# Shaping a minibinder against a viral thymidine kinase

We begin with a 66-residue, three-helix minibinder lying across the N-terminal region of thymidine kinase from African swine fever virus.

Here is the target: MNIIRKLKPGTISLVLGPMFAGKTTFLIHCIYMLERLEKKVVFIKSTKNTRDKTIKTHSGIQLRPKQCKIIESTQLSDVGSLTDIHAVVIDEAHFFDDLIKCRTWADEEKIIILAGLNASFEQKMFPSIVRIFPYCSWVKYIGRTCMKCNRHNACFNVRKNADKTLILAGGSELYVTCCNNCLKKYIY

And here is the starting design: FREEEERVLDRFEEISDNAFDEYEEALDRGEGADEATLARLLARARRQLDRVKDGASPEFRRWLAQ

Backbone model:
């Protein structure tokens, strides 16, 4: 796998996978490598994810602030000028309805790295991910072991409550990542 | 400087690929692979990447910053 050579000016890379698999940790590793190559990086996170208290989120967001700029925004269009920035890294990309804005930054020869959920709690792809997917030069899937059985690969993001909102921010208090067998136990 | 750049990039790639190979093997064996496991493997890789950069010439490091 040639991770660092995939991260080139003008490209969009997409990291997909279920919750709690390590997508944010992967992004942090990419930022670390880019900073060691003296690239200026901005990290964009959604204001919608203000209640995530999971260890994964904290371990994934703990960047060195003086080297990597962190921007919280609801929309990518609200992000200011990035003239001196070499790379844009977006976590929770499925939260941004205007994710397609990344094409503009790629046309400006920036390195774009996105992380997003493989599917909603109802096993549907997020519209923003569907729209950006054809423009991704590289896609990495990061899996994890089922949180219920600890034995099988998991791809299902199960919401623990009855809320049907497509985007509902939460951590392990609201979600569990499980395999198909364990998913059946949650539904039936 | 291109030769040094290629050598540094080759080492970065090797270090990162080894960490992910180890993670994917743990996942395939059903050994509780999760974000905490990946974070530990990448923390080790991070220290190795630091040593590679620290071994590069100061002139090359300044050139990268341009």

The binder's first helix runs from target Arg5 toward the strand around Gly143. Its second follows the target helix bearing His29, Tyr32 and Arg36, and its third reaches target Glu38. Every structure and binding change here is a computational prediction, unconfirmed by measurement.

## 1. Positions 13 and 20

We first mutate binder Glu13 to Asp and Phe20 to Tyr. The glutamate touches target Asn2 and pairs with Arg5; the phenylalanine rests on target Met1 and Phe26. The pair is predicted to be a large improvement and becomes the running best.

Asp13 hydrogen-bonds to the backbone of target Ile3, Ile4 and Arg5, while Tyr20 adds target Ile3 and Lys140. The shorter acid seems well placed to cap the start of that helix, though either mutation may contribute.

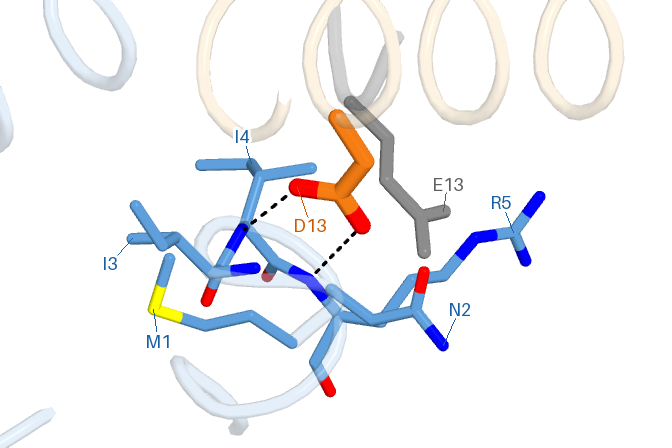
Glu13 to Asp beside target Met1 through Arg5, with the old side chain gray, the new orange and target residues blue. Throughout, dashed lines are the polar contacts of just the one model drawn; the text goes by what most predictions agree on, which may be fewer bonds.

## 2. Positions 6 and 27

Next come Glu6 to Gln and Leu27 to Arg. Glu6 forms a salt bridge with target Arg5; Leu27 covers target Gly143 through Thr145 and Asn153. Following these mutations, the modelled complex shows impaired binding, so we keep neither.

Arg27 gains a hydrogen bond to target Asn153, but Gln6 only grazes target Arg5, and binder Tyr20 loses some packing. Those losses may outweigh the new bond.

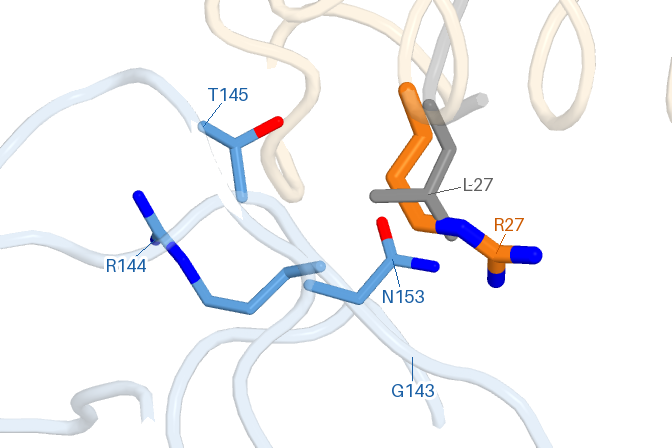
Leu27 to Arg beside target Gly143, Arg144, Thr145 and Asn153.

## 3. Positions 46 and 64

Now take Arg46 to Phe and Leu64 to Met, replacing residues that touch target Tyr32 and Glu38, respectively. In predicted binding, this candidate is far inferior to the running best.

Phe46 adds target Arg36 and Leu63, and Met64 adds target Leu37. However, the binder shifts and its Glu6 loses the salt bridge, suggesting that local packing comes at the expense of overall fit.

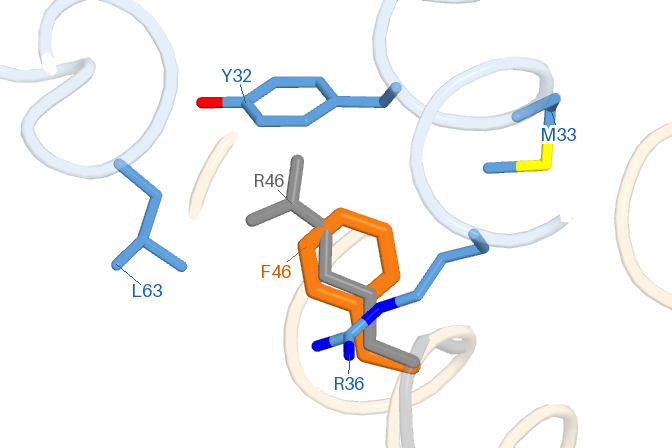
Arg46 to Phe near target Tyr32, Arg36 and Leu63, with the old binder overlaid on the new pose.

## 4. Positions 30 and 46

This candidate combines Gly30 to Ser, in a loop skimming target Asn150 and Arg151, with Arg46 to Ile, against target Tyr32. Compared with the running best, the computed outcome is negative for binding.

Ser30 hydrogen-bonds to target Arg151's backbone, and Ile46 retains target Tyr32. But binder Glu6 and Asp13 each lose a hydrogen bond to target Arg5, which may explain the decline.

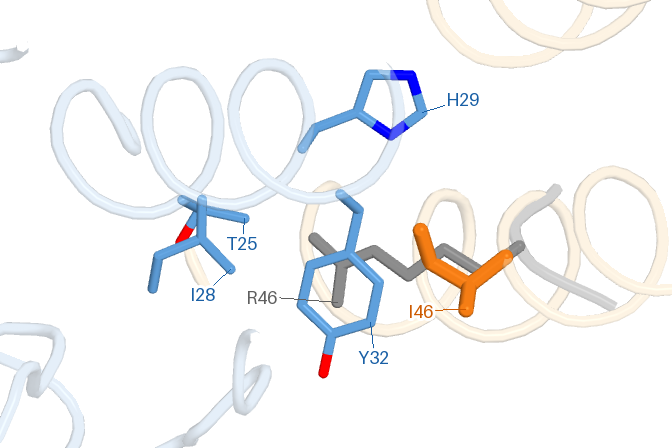
Arg46 to Ile near target His29 and Tyr32.

## 5. Positions 6 and 33

Consider Glu6 to Trp with Ala33 to Gln. Glu6 pairs with target Arg5, and Ala33's backbone hydrogen-bonds to target Thr145. By prediction, this is likely a large setback.

The binder can no longer be placed with confidence, so we have no reliable contacts to tell us why.

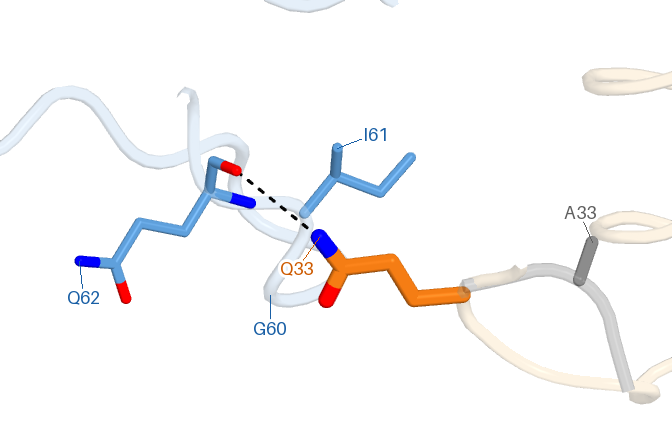
Ala33 to Gln with target Gly60, Ile61 and Gln62, the old binder overlaid on the new pose.

## 6. Positions 24 and 46

Here we have Glu24 to Trp and Arg46 to Leu. Glu24 just brushes target Lys140; Arg46 leans on target Tyr32. After these mutations, the complex shows severely impaired predicted binding.

Trp24 scarcely reaches target Asn153. Leu46 adds target Ile61, but binder Asp50 lets go of target Tyr32. That loss and a largely unused aromatic ring are both plausible costs.

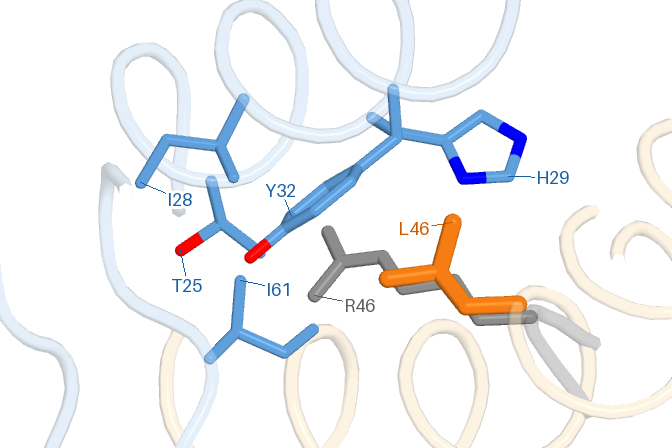
Arg46 to Leu near target His29, Tyr32 and Ile61.

## 7. Positions 50 and 53

We turn to Asp50 to Glu and Lys53 to Glu. Asp50 engages target Tyr32 and Arg36; Lys53 touches target Arg36 and pairs with Glu38. The resulting binder is expected to be on par with the running best, which stays.

The salt bridge to target Arg36 moves from binder position 50 to 53, and binder Glu35 finds new contacts. Gains and losses apparently cancel.

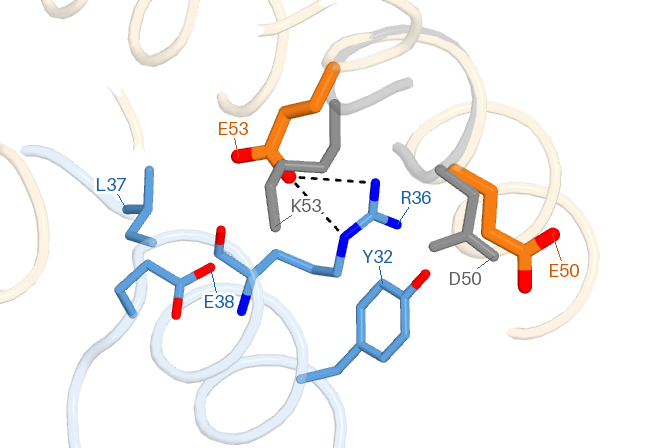
Asp50 to Glu and Lys53 to Glu beside target Tyr32, Arg36 and Glu38.

## 8. Positions 6 and 9

Now Glu6 to Gln joins Leu9 to Asp. Both original residues contact target Arg5, and Leu9 also lies against target Ile4 and Leu37. Computed against the running best, the effect on binding is negative.

Gln6 hardly reaches target Arg5, and Asp9 keeps only target Ile4. A short carboxylate probably suits this greasy patch poorly, though its effect isn't isolated.

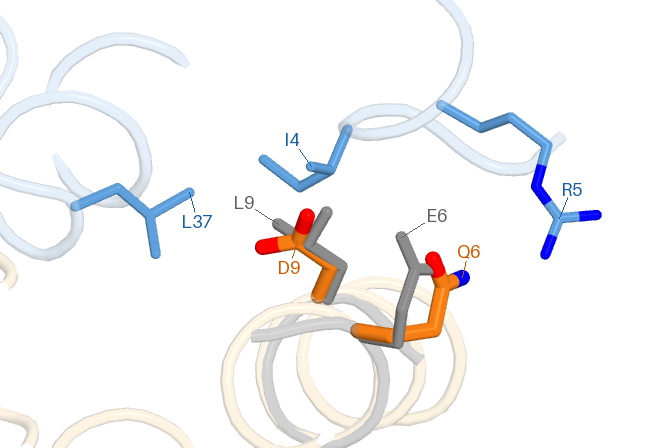
Leu9 to Asp and Glu6 to Gln beside target Ile4, Arg5 and Leu37.

## 9. Positions 9 and 53

Next are Leu9 to Lys and Lys53 to Tyr. Leu9 sits on target Ile4, Arg5 and Leu37; Lys53 spans target Arg36 and Glu38. The prediction is a likely improvement, and we carry both forward.

Lys9 keeps leucine's partners despite the like charge of target Arg5, presumably through its long hydrocarbon stem. Tyr53 lies against target Arg36 and hydrogen-bonds to Glu38. Aromatic rings often suit arginine, but we cannot divide the credit.

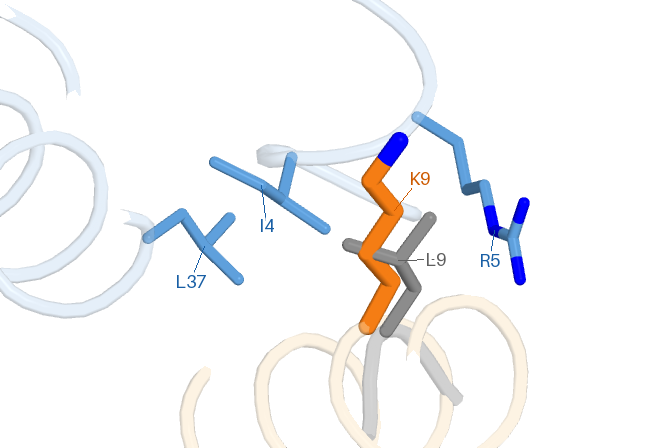
Leu9 to Lys beside target Ile4, Arg5 and Leu37.

## 10. Positions 13 and 32

This candidate carries Asp13 to Glu and Gly32 to Asp. Asp13 holds the target's N-terminal backbone, while Gly32 grazes target Thr145. Following these mutations, modelled binding is impaired.

Glu13 trades those backbone bonds for a salt bridge with target Arg5, and Asp32 remains peripheral. This mirrors our first candidate and supports the idea that the acid's length matters.

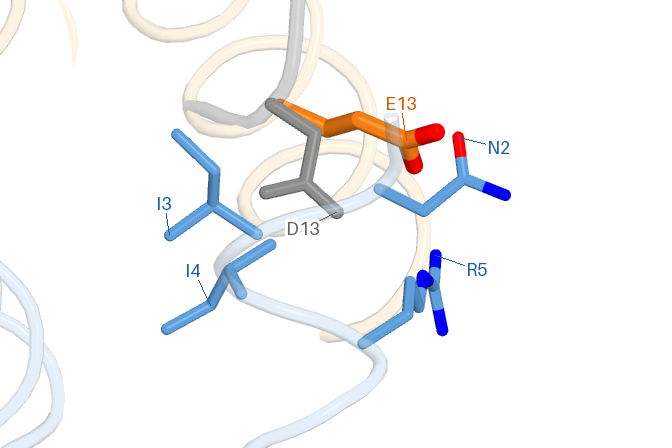
Asp13 to Glu beside target Asn2 through Arg5.

## 11. Positions 6 and 12

Now try Glu6 to Ala and Phe12 to Asp. Glu6 pairs with target Arg5; Phe12 covers target Met33, Arg36 and Leu37. In predicted binding, this candidate roughly matches the running best, which we retain.

Ala6 keeps its backbone hydrogen bond to target Arg5. Asp12 forms a salt bridge with target Arg36, perhaps offsetting the lost packing and charge pair.

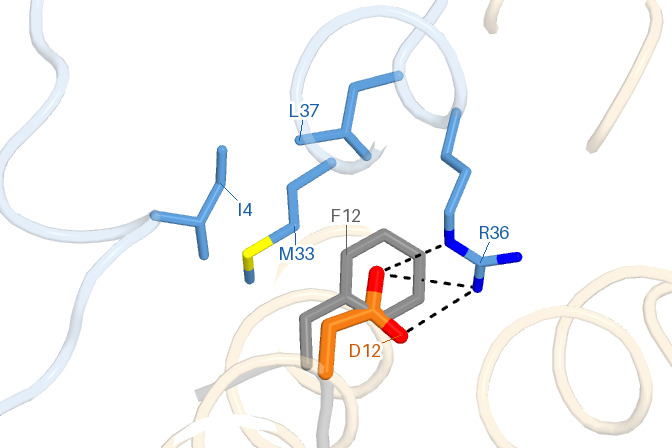
Phe12 to Asp near target Met33, Arg36 and Leu37.

## 12. Positions 12 and 46

Here the mutations are Phe12 to Val, over target Met33, Arg36 and Leu37, and Arg46 to Val, over target Tyr32. Against the running best, the computed result is unfavorable for binding.

Val12 touches target Ile4 and Met33 but, unlike phenylalanine or aspartate, misses Arg36. Val46 retains target Tyr32, while binder Leu49 and Asp50 lose packing. Valine may offer too little reach.

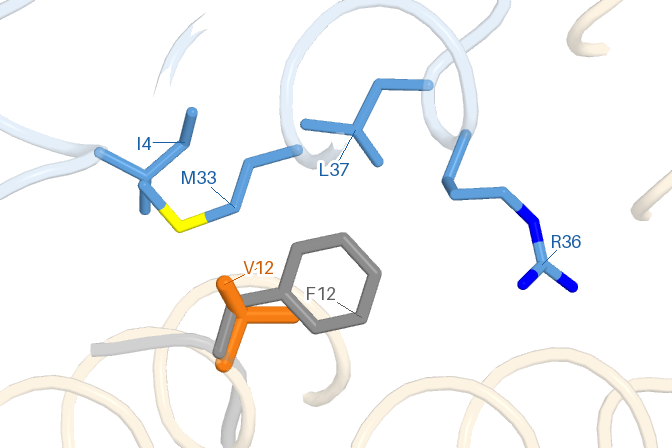
Phe12 to Val near target Ile4, Met33, Arg36 and Leu37.

## 13. Positions 42 and 46

Consider Leu42 to Phe with Arg46 to His. Leu42 rests on target Thr25 and His29, and Arg46 on target Tyr32. This pair is predicted to be an improvement and becomes the running best.

Phe42 adds target Phe26. His46 keeps target Tyr32 while touching and hydrogen-bonding to His29. A ring that both packs and hydrogen-bonds may fit better than the nonpolar replacements did, although Phe42 could account for the gain.

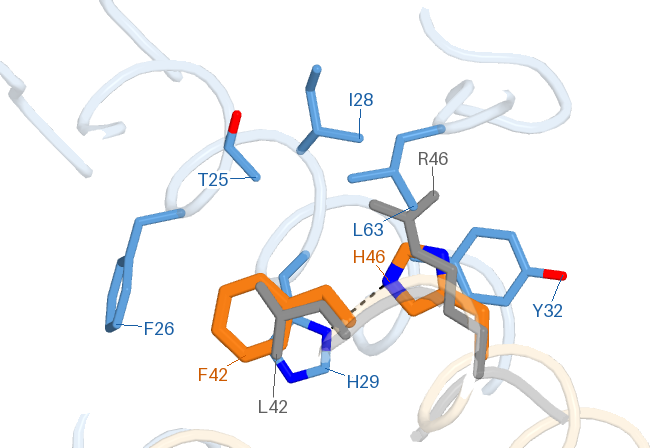
Leu42 to Phe and Arg46 to His beside target Thr25, Phe26, His29 and Tyr32.

## 14. Positions 24 and 33

We now pair Glu24 to Trp with Ala33 to Asn. Glu24 skims target Lys140, and Ala33's backbone bonds to target Thr145. With these mutations, the modelled complex shows weaker binding, so we keep neither.

Asn33 preserves those bonds, and Trp24 settles on target Gly143. Meanwhile, binder Leu27 leaves that glycine, and binder Tyr23 loses its bond to target Ala21. Tryptophan may be crowding its neighbors.

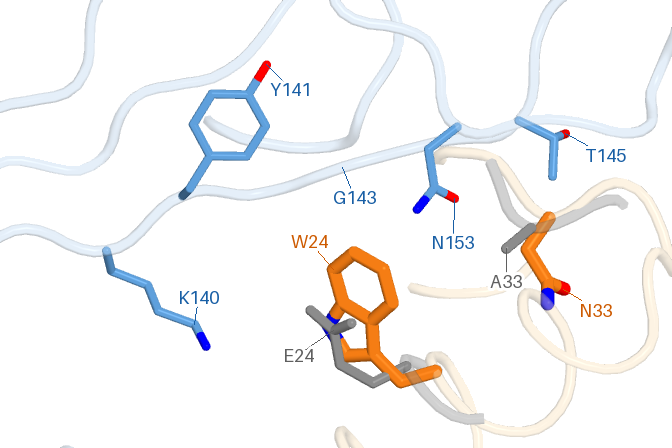
Glu24 to Trp and Ala33 to Asn near target Lys140, Gly143 and Thr145.

## What this target wants

Our overall best is candidate 13: FREEEERVKDRFDEISDNAYDEYEEALDRGEGADEATLARLFARAHRQLDRVYDGASPEFRRWLAQ

It carries Lys9, Asp13, Tyr20, Phe42, His46 and Tyr53. Its interface is confidently modelled, and it is predicted to bind far better than the starting design.

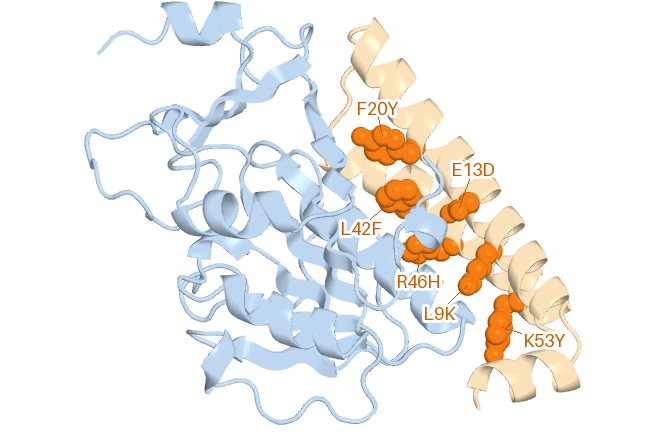
The final complex, with the target pale blue, the binder pale orange and mutated side chains as orange spheres.

Because mutations came in pairs, single-position lessons remain inferences. On the binder's first helix, the predictions favor a short acid at 13 for the target's N-terminal backbone, tyrosine at 20, enough hydrocarbon at 9 to reach target Leu37, and a side chain at 12 that engages target Arg36.

On the second helix, they favor rings: phenylalanine at 42 against target Phe26, histidine at 46 against target His29 and Tyr32, and tyrosine at 53 against target Arg36 and Glu38. The best design also retains hydrogen bonds from binder Tyr23, Ala33 and Asp50.

The predictions disfavor candidates with nonpolar residues at 46, tryptophan at 24, aspartate at 9, or glutamine or tryptophan at 6. Above all, they favor adding contacts while preserving the hold on the target's N-terminus and Tyr32 helix.